A phenylalanine on one helix of the target, a transcriptional regulator, offers its ring to the second and third helices of an 82-residue minibinder. Around it lie other nonpolar side chains and a mostly basic rim.

Target: MPDDLFKALADPTRRTILDELTEQSGQTLFEICARLSMKHRLGISRQAVSQHLAVLEAAGLVETRREGRYKFHDLNTAPLRQITERWPTHDTPEPEERTP

Starting binder: QSLAEEYEYAVRLFEDAAREGPGGGDAEPPSDMADLFLDFVESGEEDIDFERIVAVFKDFLSPEEMRAMARFARRLLEERLQ

All structures and changes in binding described here are computed predictions, not experimental observations. Each mutant is made from the incumbent, the best design so far, and compared with it. Replaced residues always belong to the binder.

The first mutant combines F37Q in helix 2 with I48L in the following loop, where the old side chains graze the target's Phe30 and Tyr70, respectively. Predicted affinity falls sharply. No reliable bound structure emerges, and the loss cannot be assigned to either replacement from this mutant alone.

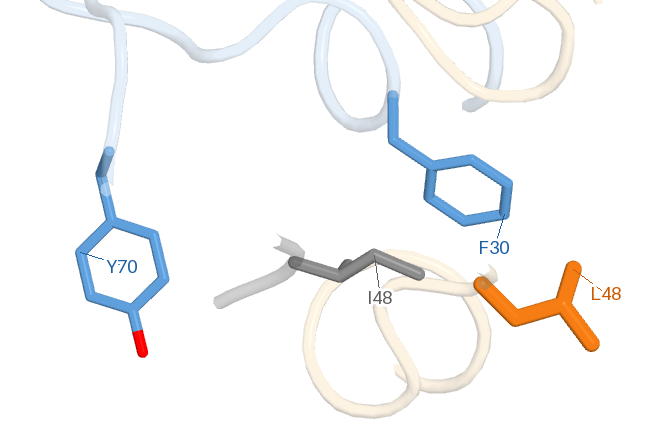
I48L is laid onto the earlier design's pose near target Phe30 and Tyr70, with the old side chain gray, the new one orange and target residues blue. The close-ups each come from a single predicted structure, whose polar contacts are dashed; the discussion ignores those that don't recur across predictions.

D32P removes a helix 2 aspartate that hydrogen-bonds to the target's Ser37. The mutant is a better predicted binder and becomes the incumbent. Proline only brushes Ser37, but the binder's Met33 gains contact with target Ala34. The rigid ring may settle this part of the helix in a position that packs better.

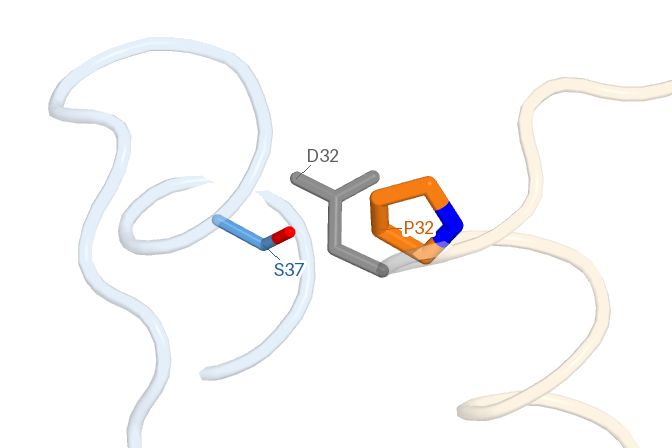
D32P is shown beside target Ser37.

D39Y and R52S come together. Asp39 in helix 2 pairs with target Arg46, while Arg52 in helix 3 pairs with target Glu31, lies against Phe72 and hydrogen-bonds to the Gly26 backbone. The combination is predicted to be severely damaging. No dependable placement of the binder remains; losing both charged partners is a plausible cause, though their shares are unknown.

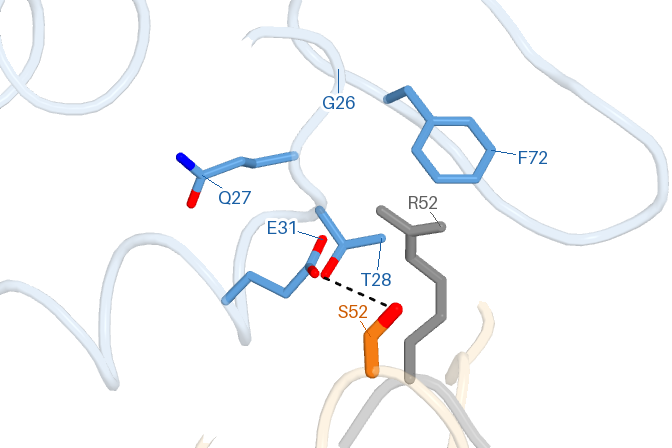
R52S is shown with target Gly26, Gln27, Thr28, Glu31 and Phe72.

G23A adds a methyl group to a loop residue with no lasting target contact. It is predicted to be tolerated, and the incumbent stays. Alanine likewise remains clear of the interface.

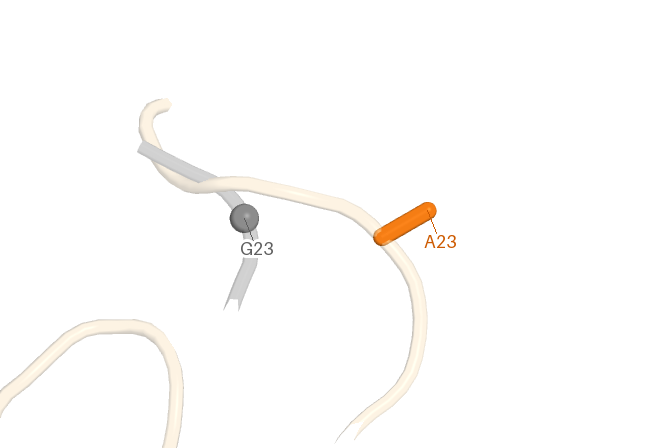
G23A is shown with the old binder laid onto the new pose and no target residue nearby.

I48L now appears alone, moving the branch point of the loop side chain that skims target Tyr70. Predicted affinity rises, and the replacement is kept. Leucine lightly touches both Arg69 and Tyr70, and the binder's Glu6 gains a salt bridge to Arg69, perhaps through a small shift in seating. By inference, F37Q was the likely liability in the first mutant.

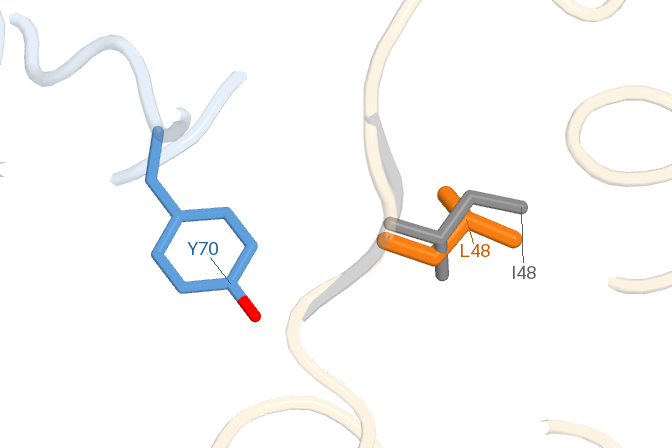
I48L is shown beside target Tyr70.

S43Q lengthens a helix 2 residue that just reaches target Arg46. Predicted affinity holds level, and serine stays. Glutamine rests more fully against the arginine, but a neutral, flexible contact here appears to add little.

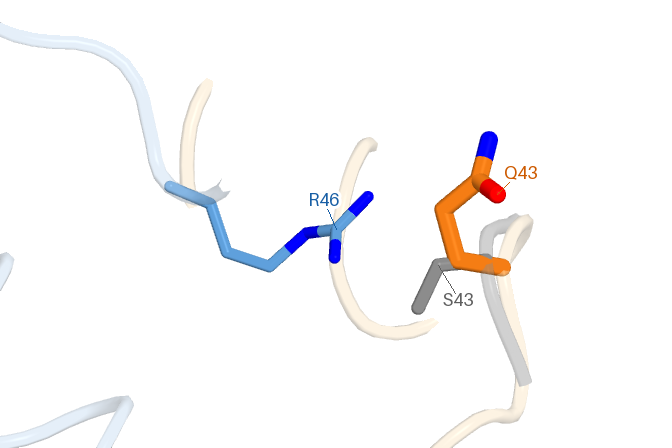
S43Q is shown beside target Arg46.

E45A truncates a loop glutamate that forms a salt bridge with target Arg46. This is a much poorer predicted binder. Alanine makes no persistent contact, and the binder's Asp47 loses its packing against target Tyr70. The charge pair probably helps position the loop as well as attracting the target.

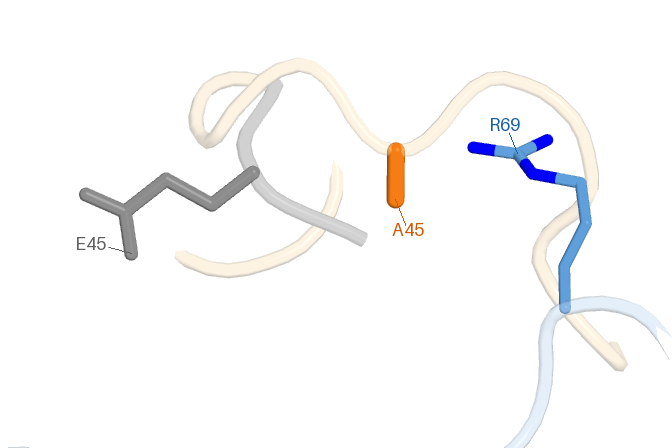
E45A is shown with target Arg69, the old binder laid onto the new pose.

F40L replaces a helix 2 ring lodged among the target's Leu29, Phe30, Cys33 and Arg46. The change is expected to reduce affinity greatly. Leucine reaches only Phe30, suggesting that hydrophobicity without the ring's breadth cannot span this surface.

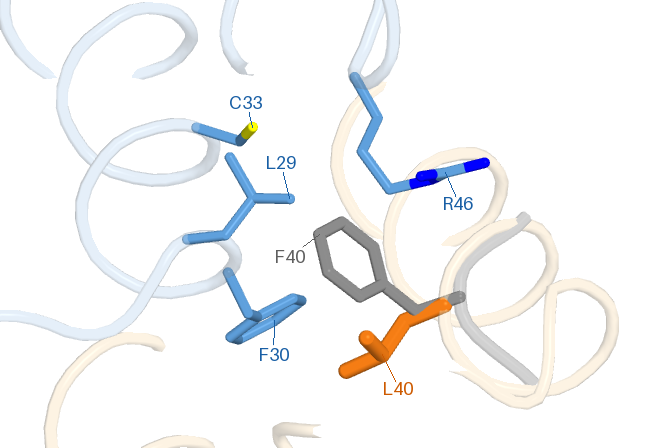
F40L is shown among target Leu29, Phe30, Cys33 and Arg46.

A10G in helix 1 and E64P in helix 4 alter residues that make no sustained contact with the target. Together they are predicted to be advantageous, and both enter the incumbent. Neither new residue engages the target, so contacts do not explain the gain, and the two effects cannot be separated.

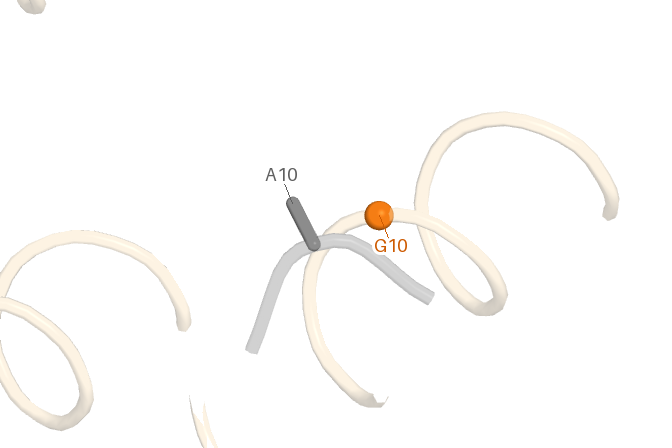
A10G is shown with no target residue close enough to draw.

The next mutant pairs F40W, at the ring that meets target Leu29, Phe30, Cys33 and Arg46, with D49V, at a loop residue resting on target Tyr70. Predicted affinity falls steeply. Valine still meets Tyr70, but tryptophan misses Cys33. The binder's Glu46 also leaves Leu29, and its Asp47 loses a salt bridge to target Arg69. Either the bulkier ring or the branched valine could be displacing the loop.

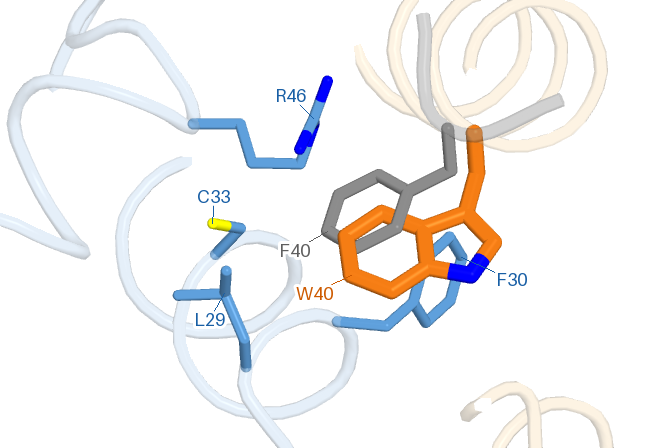
F40W is shown among target Leu29, Phe30, Cys33 and Arg46.

V56E puts a charge in helix 3, where valine lies against target Glu31. It is predicted to be highly damaging, even though glutamate forms a salt bridge with target Arg35 and a hydrogen bond with Gln24. These may fail to repay the cost of stripping water from a carboxylate and bringing it near the acidic Glu31.

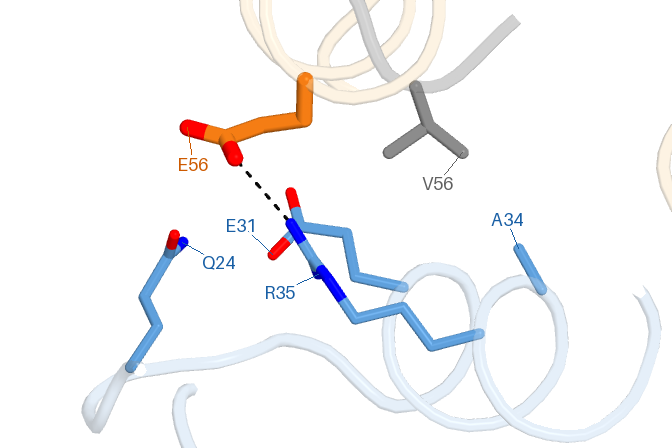
V56E is shown with target Gln24, Glu31, Ala34 and Arg35.

R52K and F57L both lie in helix 3, where arginine pairs with target Glu31 and leans on Phe72, and phenylalanine meets target Phe30. Predicted affinity is essentially unchanged, so neither is adopted. Lysine contacts target Thr28, Glu31 and Phe72 without the salt bridge. Leucine stays against Phe30, which the binder's Phe37 now also engages. A loss and a gain may be cancelling.

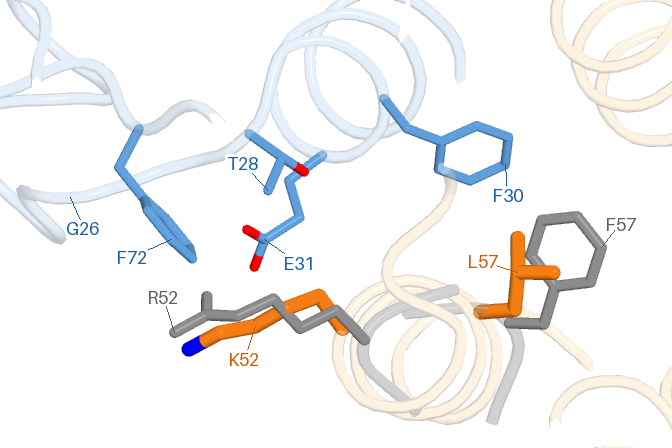
R52K and F57L are shown with target Gly26, Thr28, Phe30, Glu31 and Phe72.

R52K alone exchanges the arginine at target Glu31 and Phe72 for another cation. The result is a poorer predicted binder. Lysine touches both residues but forms no salt bridge, so the geometry of the guanidinium group seems to matter beyond its charge. This also suggests that F57L compensated in the double mutant.

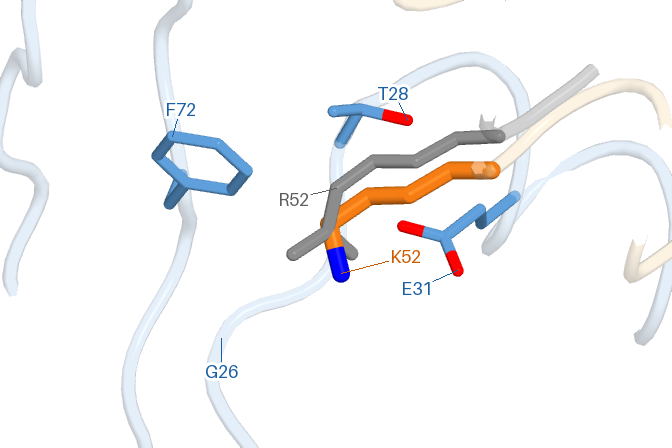
R52K is shown with target Gly26, Thr28, Glu31 and Phe72.

R52G removes that same side chain from target Glu31 and Phe72 altogether. Predicted affinity falls. Only a glancing contact with Glu31 survives, and the lost ion pair and packing are the likely cost.

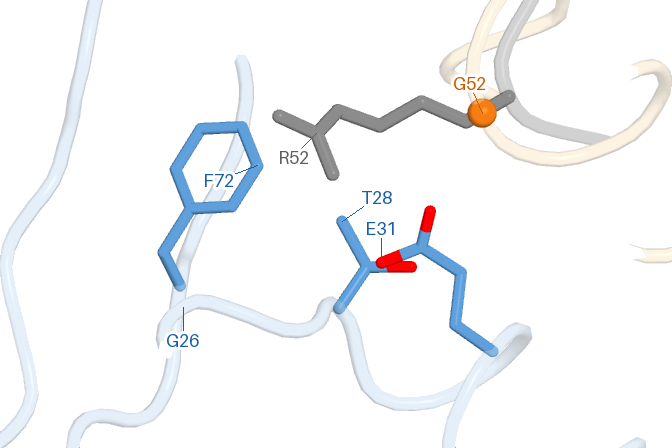
R52G is shown with target Gly26, Thr28, Glu31 and Phe72.

E6D shortens the helix 1 acid paired with target Arg69. The replacement is predicted to be tolerated, though it is not carried forward. Aspartate preserves the salt bridge, presumably because the long arginine can accommodate either reach.

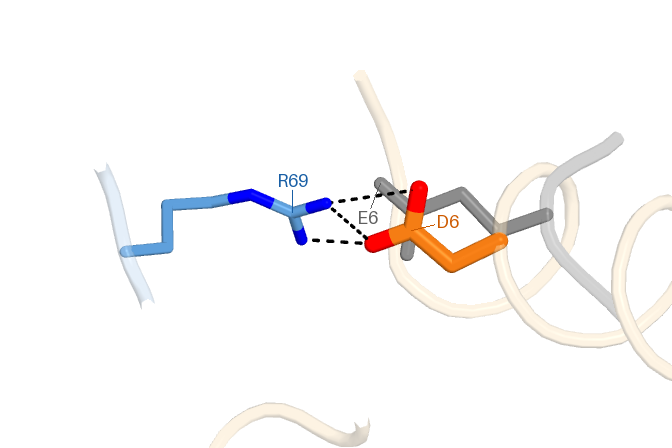
E6D is shown beside target Arg69.

L48S places a small polar residue where the loop leucine brushes target Tyr70. A large fall in predicted affinity follows. Serine contacts and hydrogen-bonds to target Thr28, but the binder's Phe40 loses target Leu29, Cys33 and Arg46. Leucine may thus serve mainly to support the packing of that ring.

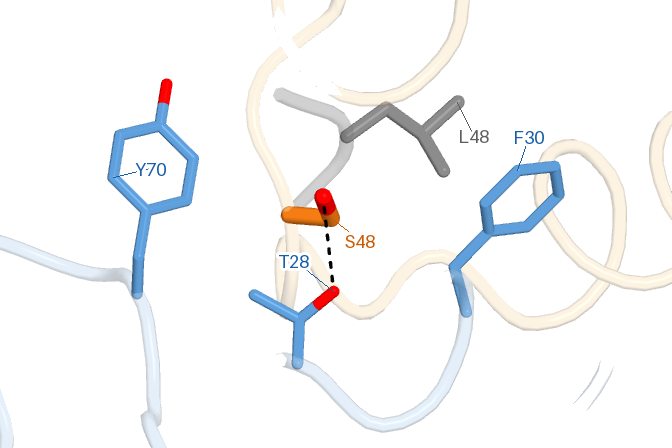
L48S is shown with target Thr28, Phe30 and Tyr70, the old binder laid onto the new pose.

R52Q substitutes a neutral amide for the arginine that pairs with target Glu31 and covers Phe72. The mutant is a far poorer predicted binder. Glutamine stays against Glu31, with neither the salt bridge nor the Phe72 contact. Those losses probably contribute, but do not explain why it fares worse than glycine.

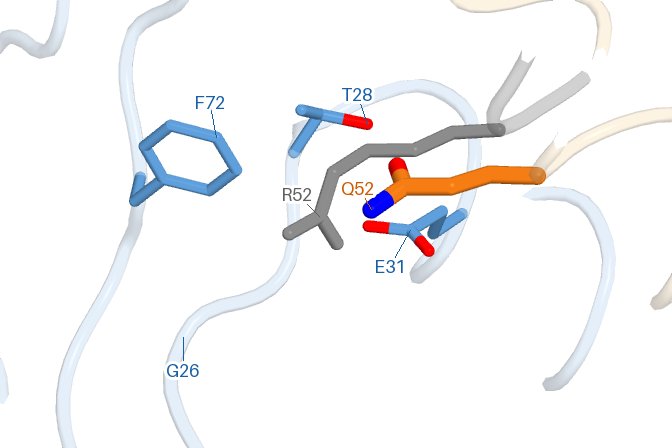
R52Q is shown with target Gly26, Thr28, Glu31 and Phe72.

F57M trades the helix 3 ring that meets target Phe30 for a flexible thioether. It is expected to enhance affinity, and this mutant becomes the incumbent. Methionine keeps the contact, and the binder's Phe37 closes onto Phe30, as it did in the mutant containing F57L. A slimmer residue at 57 may give those rings room to meet.

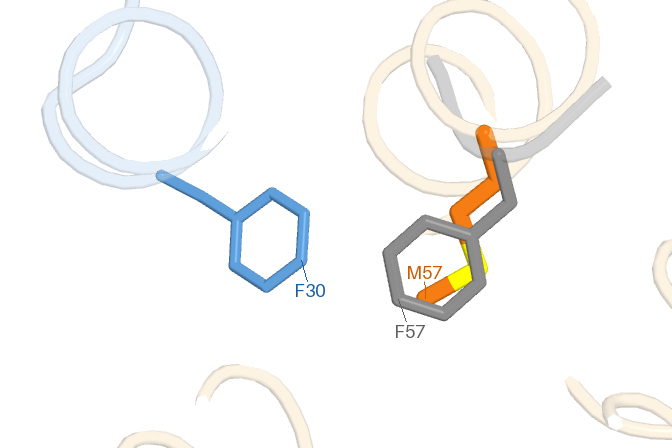
F57M is shown beside target Phe30.

A34R introduces a long cation at a helix 2 position with no stable target contact. Predicted affinity scarcely moves, and the incumbent is retained. The arginine finds no lasting partner on the target either.

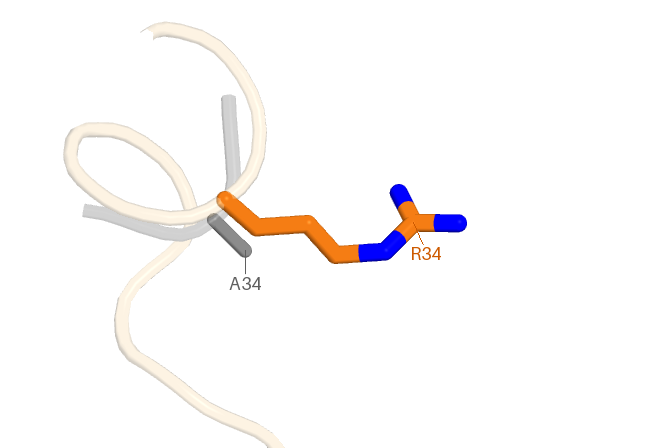
A34R is shown with no target residue close enough to draw.

The best design overall carries A10G, D32P, I48L, F57M and E64P. It is a far better predicted binder than the start, and its interface is modelled with confidence.

Final binder: QSLAEEYEYGVRLFEDAAREGPGGGDAEPPSPMADLFLDFVESGEEDLDFERIVAVMKDFLSPPEMRAMARFARRLLEERLQ

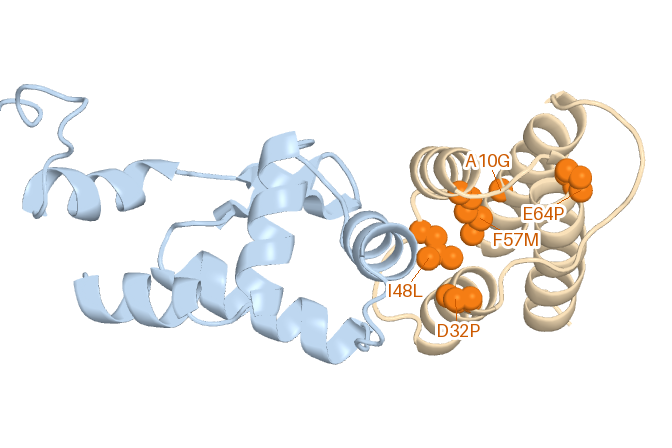
The final complex is shown with the target pale blue, the binder pale orange and side chains that differ from the start as orange spheres.

The predictions favor a nonpolar enclosure for the target's Phe30, built from the binder's Met33, Leu36, Phe37, Phe40, Ile53, Val56 and Met57. Fit appears to matter more than bulk: phenylalanine is preferred to leucine at 40, but methionine to phenylalanine at 57. Leucine at 48 and proline at 32 are also favored, despite making little direct contact.

At the rim, the predictions favor complementary charges. The binder's Asp39 and Glu45 face target Arg46, its Asp47 and either acid at 6 face Arg69, and its Arg52 pairs with Glu31 while lying against Phe72. They disfavor any tested substitute for that arginine, removal of the acid at 45, and probably a polar residue at 37. Serine at 48 and glutamate at 56 are likewise best avoided: each gains polar contacts in the model, yet at both positions a nonpolar side chain gives much higher predicted affinity.